Client: The target is the spermidine/putrescine-binding periplasmic protein from Enterobacterales.

Target sequence: MIILYLIFGGATGIGINGEAVDPQSVTSWADFWKPEYKNSLLMMDDAREVFQVALTKLGYSGNTTDPKQIEEAYKELQKLRPNILAFNSDNPATPFIEGEVDVGMLWNGSAFVARQAGLPIEVVWPKEGGIFWMDSLAIPANAKNVERGS

Starting minibinder: GRRIRILVRFWLDPKRPVSPAAILSLLAKVIRESDEETVVDRISDRNPKEAGILADVFIFDENGELLFSNVNN

The predicted pose of the binder on its target:
């Protein structure tokens, strides 16, 4: 059996429209909780990424399995809720390009797309760390099994 | 046989690292040792226990329909 592995890396940081917000003024995921961002933030429509924001803001591993840390992150996200304008993981650059948001979660690749459209979108890597992943695609060979064991 | 596609997303955090090579090797072993009718069930039984929540596993058929995910189970 032949298995093909394809690995892609990705990262989520803080997307900022530099025409509206000084990128130097945003250094941390914790800045999302500031009252000045009321009804203003774009978040990913992905519970894993959103929880990692809260977990890392609290000083926990984004990969935690501790139910107490997960509950703390949930309570912290409830405090964030009034600041969230929208959730989008389909085309997260689009709300920036269309002027719906100026600050939010953004993939590094989507910032490149926005800059190609002429918008000065920057990705800031928060001091707690960005959200990083590596994708692997495995395709089991559809080779006929000539033997089934025994 | 069924042609499946397995996407594994490894969330990278130095405080709680994952071993992508070990997880991929385990999945490859399960795929090699399973027939087409049981392979999804065997992956679903193994992956949550072996990967914990450090890796998201998605299994699709060749048409792109989701057969299994350990997210929100």
């Amino acid at each position: 059996m032949i298995i093909l592995y394809l690995i892609f890396g990705g990262a989520t940081g803080i997307g900022i429209n530099g025409e509206a917000v000084d990128p130097q003024s945003v250094t941390s995921w914790a800045d999302f909780w500031k009252p000045e961002y009321k009804n203003s933030l774009l978040m990913m429509d992905d519970a894993r990424e959103v929880f990692q924001v809260a977990l890392t803001k609290l000083g926990y591993s984004g990969n935690t399995t501790d139910p107490k840390q997960i509950e703390e992150a949930y309570k912290e996200l409830q405090k964030l809720r009034p600041n969230i304008l929208a959730f989008n993981s389909d085309n997260p650059a689009t709300p920036f390009i269309e002027g719906e948001v100026d600050v939010g979660m953004l993939w590094n690749g989507s910032a490149f797309v926005a800059r190609q459209a002429g918008l000065p979108i920057e990705v800031v890597w928060p001091k707690e760390g960005g959200i990083f992943w590596m994708d692997s695609l495995a395709i089991p060979a559809n080779a006929k099994n000539v033997e089934r064991g025994s | 046989g069924r042609r499946i596609r397995i996407l594994v997303r490894f969330w990278l955090d130095p405080k709680r690292p994952v071993s992508p090579a070990a997880i991929l090797s385990l999945l490859a072993k399960v795929i090699r040792e399973s027939d087409e009718e049981t392979v999804v069930d065997r992956i679903s039984d193994r992956n949550p226990k072996e990967a914990g929540i450090l890796a998201d596993v998605f299994i699709f058929d060749e048409n792109g329909e989701l057969l299994f995910s350990n997210v929100n189970n």

Consultant: Every verdict on binding here is computed from a predicted structure, so neither structures nor outcomes are measured.

Client: The first step is I59→L, in the binder's second strand, where isoleucine has no lasting target contact. What happens?

Consultant: It is predicted to improve binding and joins the parent sequence. Leucine has no lasting contact either, and binder L7 loses its packing against target D135, so the contacts don't explain the gain.

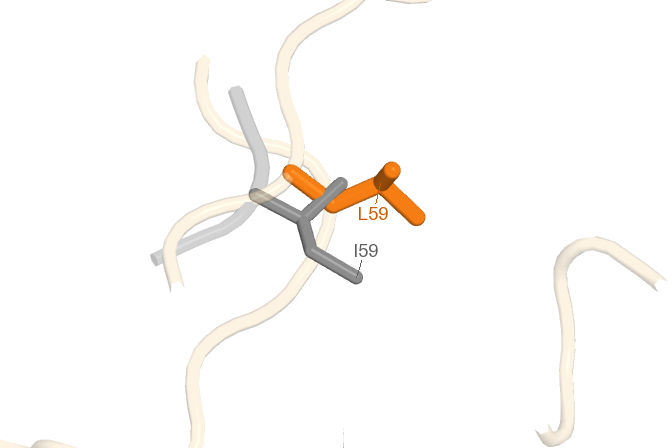
I59→L, with the old side chain gray and the new one orange; target residues, blue in close-ups, are too distant to appear. Each close-up shows one of several predicted models, with close polar atoms joined by dashes; the text follows the consensus of the predictions, so the two can differ.

Client: What about I4→Y, in a binder loop resting on target P140?

Consultant: The design is less likely to bind, by the model, and the parent sequence stays. Tyrosine still meets P140, but binder I31 no longer does, perhaps crowded out by the ring.

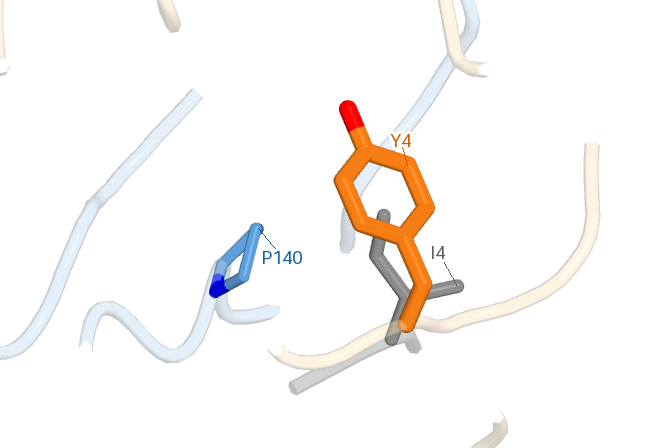
I4→Y beside target P140.

Client: Next come R9→Q, L24→N and L54→A. First-strand R9 touches target W133 and salt-bridges target D135; first-helix L24 meets target I7; loop residue L54 meets target R48 and N63.

Consultant: Together they are predicted to impair binding severely and are dropped. No reliable complex emerges. Losing a charge pair and hydrophobic packing could explain that, but no mutation is isolated.

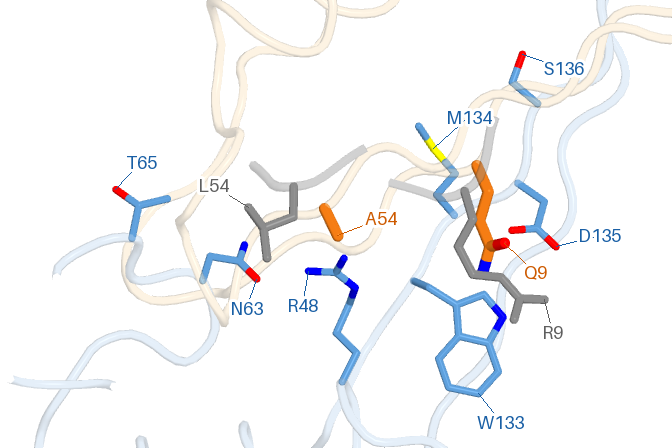
R9→Q and L54→A overlaid on the parent's pose, near target R48, N63, W133 and D135.

Client: And L27→M, where the binder's first helix leans on target Y5?

Consultant: It is predicted to be very harmful, so leucine stays. Methionine reaches target Y5, S136 and A138, and further contacts appear elsewhere. These don't explain the decline, but they show that touching more of the target need not help.

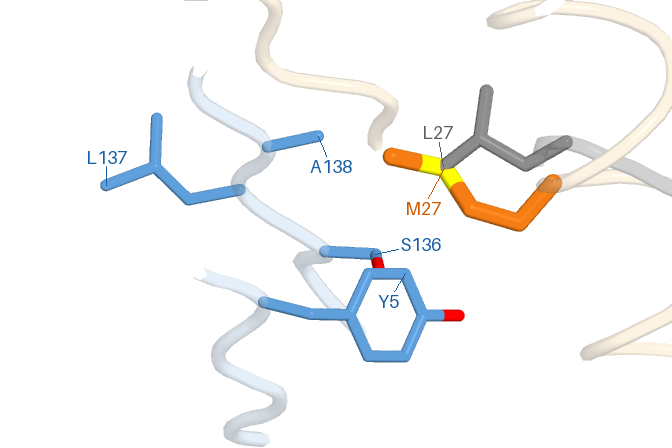
L27→M with target Y5, S136, L137 and A138.

Client: R5→A shortens a first-strand side chain lying against target I139. How does it fare?

Consultant: By the model, this variant is far less likely to bind, and it is set aside. Its placement becomes uncertain, leaving no dependable contacts to explain why.

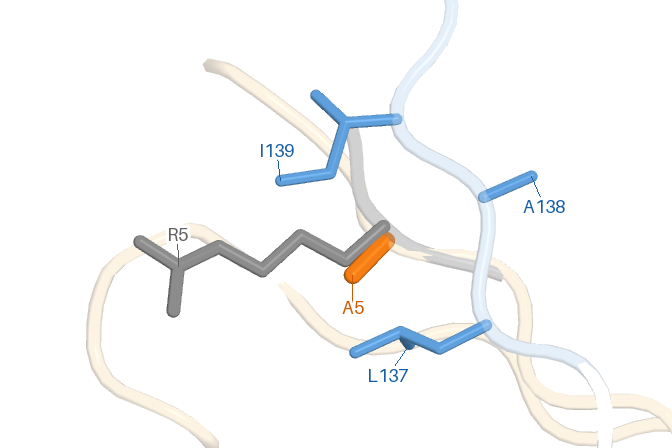
R5→A near target L137, A138 and I139.

Client: Now V8→Y, I23→L and L24→E. In the first strand, V8 pairs backbones with target S136; in the first helix, I23 touches target M134 and L24 touches target I7.

Consultant: Predicted binding is greatly impaired, and the parent sequence stands. The model finds no convincing arrangement. A bulky ring might disturb strand pairing, or glutamate might sit poorly against a hydrophobic patch.

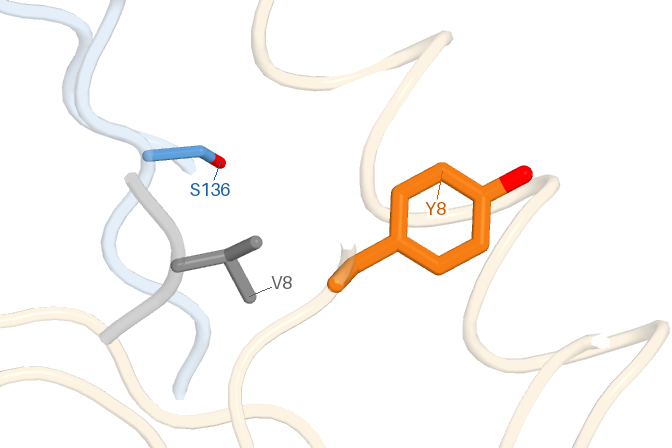
V8→Y superimposed on the parent's pose beside target S136.

Client: What of W11→Y, L12→Y and L54→S? First-strand W11 touches target R48, E49, I131 and W133, and its backbone bonds to target N63. Loop residue L12 meets target F132 and W133, while L54 meets target R48 and N63.

Consultant: The set is predicted to be very harmful and is discarded. Binder Y11 keeps the backbone bond but loses target E49, Y12 keeps leucine's partners, and S54 hydrogen-bonds to target R48 while still touching N63. Smaller side chains at 11 and 54 may cover this patch less well.

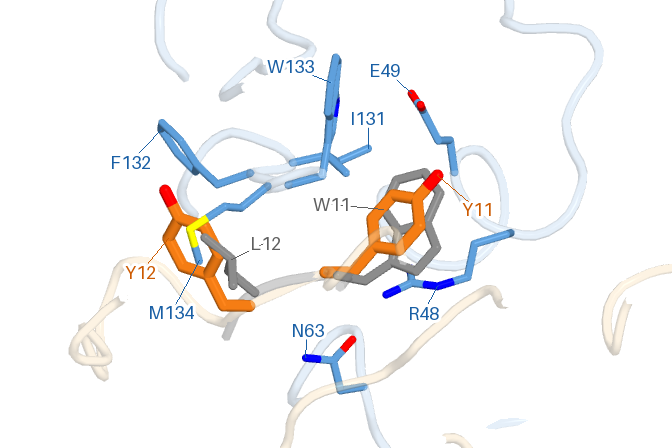
W11→Y and L12→Y among target R48, E49, N63 and I131 through M134.

Client: Suppose I4→Y returns with D35→E and P48→Q. Binder I4 touches target P140, while loop residue D35 and second-helix P48 have no stable target partner.

Consultant: This combination is predicted to be helpful, and all three enter the parent sequence. Y4 stays on target P140, and Q48 reaches target T65. That new contact may contribute, since I4→Y alone is unfavorable, but the step doesn't separate the effects.

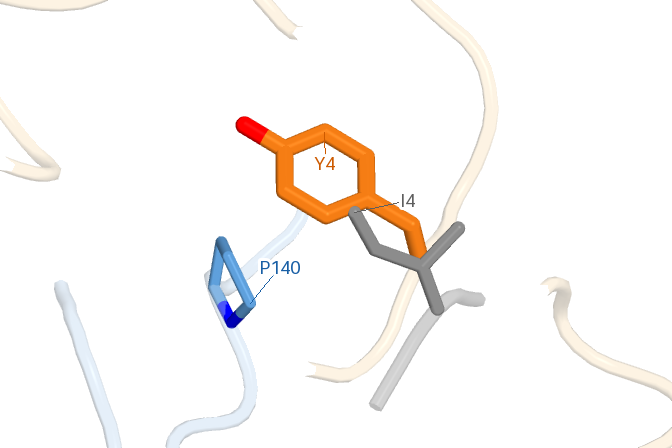
I4→Y next to target P140.

Client: Then V8→N, I31→V and L54→F? V8 pairs with target S136, first-helix I31 touches target I2 and P140, and L54 now touches target N63.

Consultant: The model makes binding much less likely, so none is kept. With no trustworthy pose, the cause is open; one candidate is asparagine, which suits strands less well than valine.

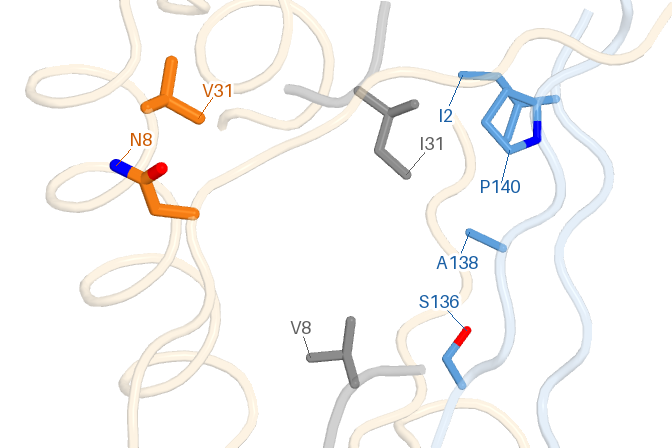
V8→N and I31→V overlaid on the parent's pose, with target I2, S136, A138 and P140.

Client: How about D13→G, in a binder loop that hydrogen-bonds to target S61?

Consultant: It is predicted to impair binding sharply, and aspartate stays. The binder has no clear placement. Glycine removes the polar side chain and may also loosen the loop.

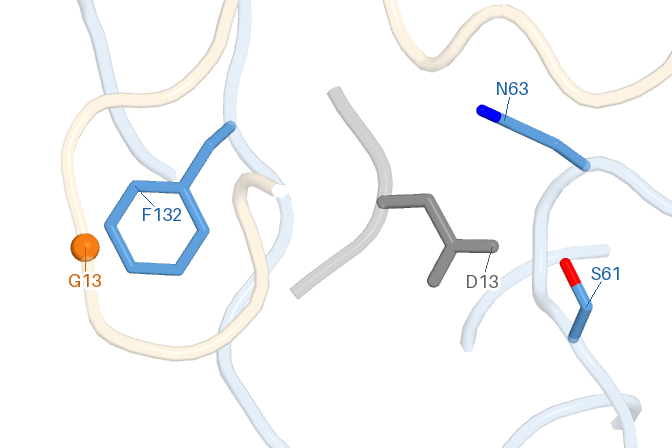
D13→G laid over the parent's pose, near target S61, N63 and F132.

Client: Consider W11→Y, V30→I and L54→G. W11 spans target R48, E49, I131 and W133, both W11 and L54 meet target N63, and first-helix V30 has no persistent target contact.

Consultant: These are predicted to be very harmful and are left out. No dependable complex forms in the model. Shrinking 11 and 54 together again accompanies a large decline, though neither is changed alone.

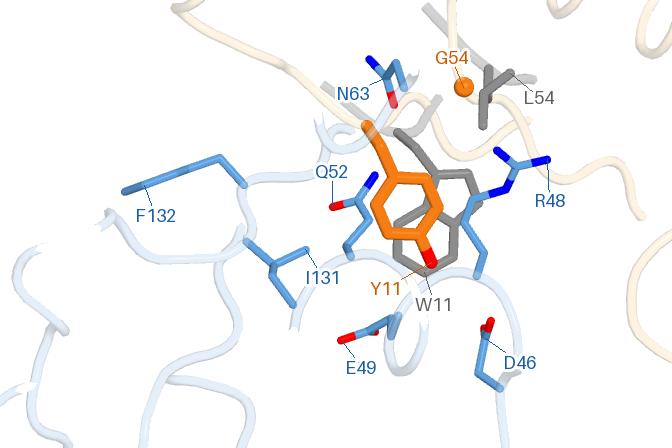
W11→Y and L54→G around target R48, E49, N63 and I131.

Client: What about F10→H, K15→P and L27→F? First-strand F10 meets target M134 through backbone and side chain, loop residue K15 bonds to target G59's backbone, and L27 now touches target L4.

Consultant: The variant is much less likely to bind, by the model, and isn't carried forward. Its pose is unresolved. Histidine's polarity, proline's rigidity or phenylalanine's bulk could each be responsible.

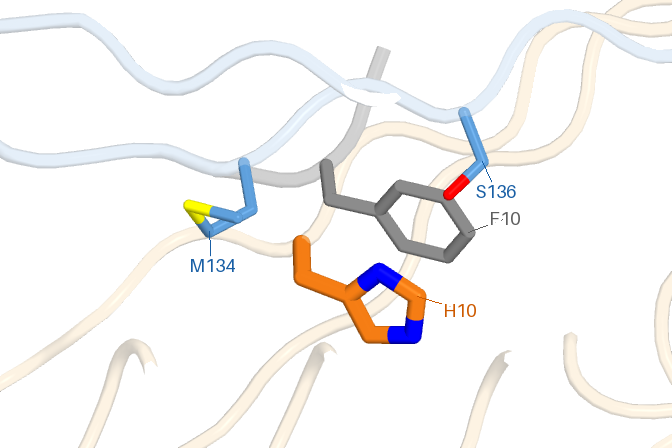
F10→H beside target M134 and S136.

Client: Next are Y4→I, R5→I and R32→K. Y4 rests on target P140, R5 now only grazes target L137 through I139, and first-helix R32 touches target I2.

Consultant: A large impairment of binding is predicted, so the parent sequence holds. I4 keeps target P140 and I5 lies against target L137 and I139, but K32 loses contact. The binder shifts: its P20 and L24 leave target M134, and its Q48 leaves target T65. Those losses may outweigh new packing along the strand.

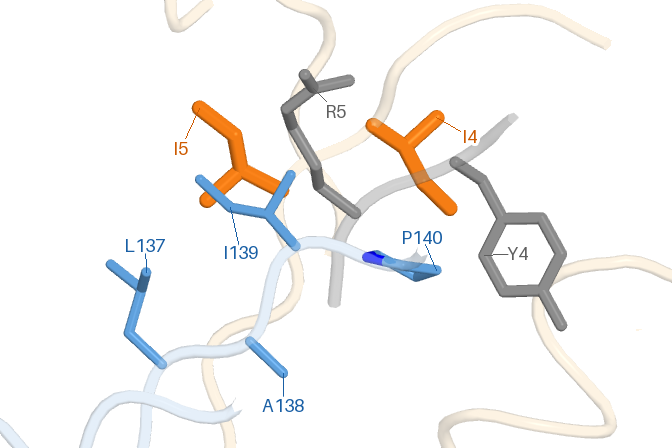
Y4→I and R5→I with target L137 through P140.

Client: And R5→A with S44→A and N47→T? R5 brushes target L137 through I139; the other two, in the second helix, make no regular target contact.

Consultant: They are predicted to improve binding, and the parent sequence takes all three. A5 brushes the same residues, while A44 and T47 still lack partners. Binder P14 gains target F132, though contacts with target G59, M134 and N63 are lost elsewhere. The reason is unclear; given its earlier result, R5→A seems to depend on the surrounding sequence.

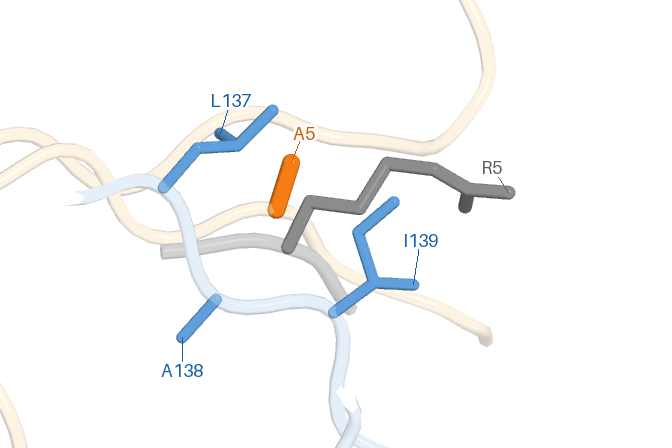
R5→A alongside target L137, A138 and I139.

Client: What does L12→D do? This leucine pairs backbones with target F132 and nestles against target F132, W133 and M134.

Consultant: It is predicted to be very harmful, so leucine remains. Aspartate keeps its bond and packing with target F132 but loses W133 and M134, and binder P14 leaves F132. A short, charged side chain probably suits this hydrophobic surface poorly.

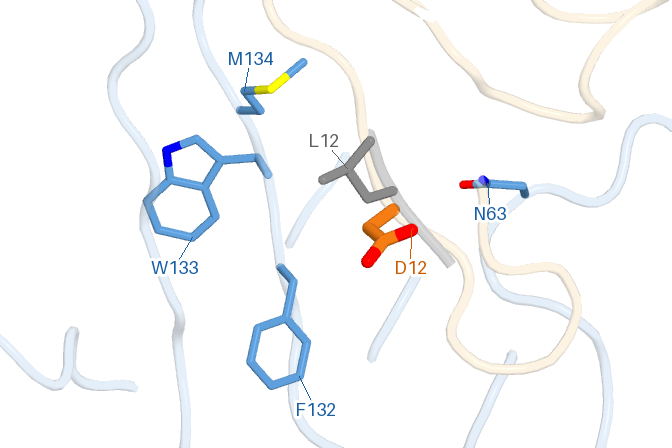
L12→D with target N63, F132, W133 and M134.

Client: How do L7→K, F10→W and K15→Y fare? First-strand L7 grazes target I7, S136 and L137, F10 holds target M134, and K15 skims target E128.

Consultant: They are predicted to impair binding and aren't adopted. K7 makes only glancing contact, Y15 has no lasting partner, and W10 keeps target M134 while adding S136. Binder P20 regains target M134, but P14 loses target F132. That loss may matter, though no single mutation can be blamed.

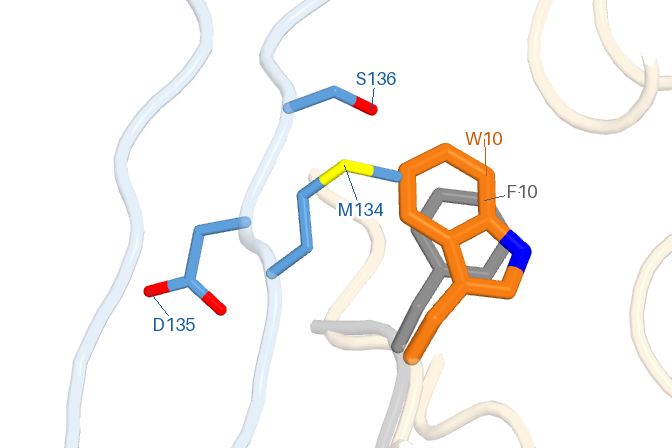
F10→W near target M134, D135 and S136.

Client: Which design comes out best?

Consultant: The one carrying I4→Y, R5→A, D35→E, S44→A, N47→T, P48→Q and I59→L. By the model, it is far more likely to bind than the start, and its interface is confidently predicted.

Final sequence: GRRYAILVRFWLDPKRPVSPAAILSLLAKVIRESEEETVVDRIADRTQKEAGILADVFLFDENGELLFSNVNN

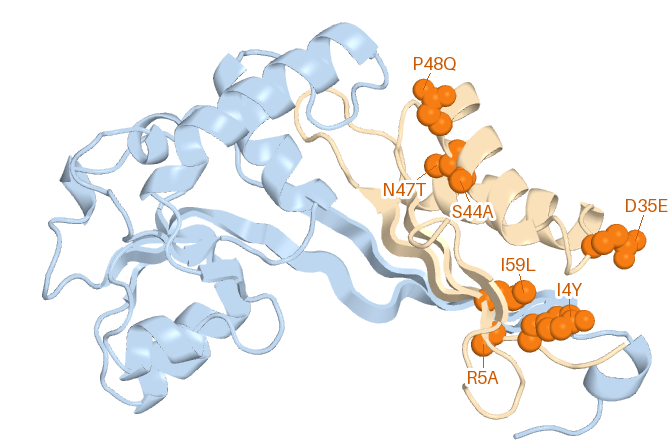
The final complex, with the target pale blue, the binder pale orange and mutated side chains as orange spheres.

Client: So what does this target want from a binder?

Consultant: The predictions favor backbone pairing from binder I6, V8, F10 and L12 to target A138, S136, M134 and F132, with hydrophobic F10, W11 and L12 covering the adjoining surface. The favored design also has a positive R9 for target D135, a negative D56 for target R48, aliphatic packing from I23, L27, I31 and L54, and polar Q48 against target T65.

Single mutations argue against aspartate at binder position 12, glycine at 13 and methionine at 27. Combined steps suggest, less firmly, keeping V8 and R9 and not shrinking 11 and 54 together. The predicted gains all come from mutations outside the central contacts, and those at 4 and 5 need judging in context.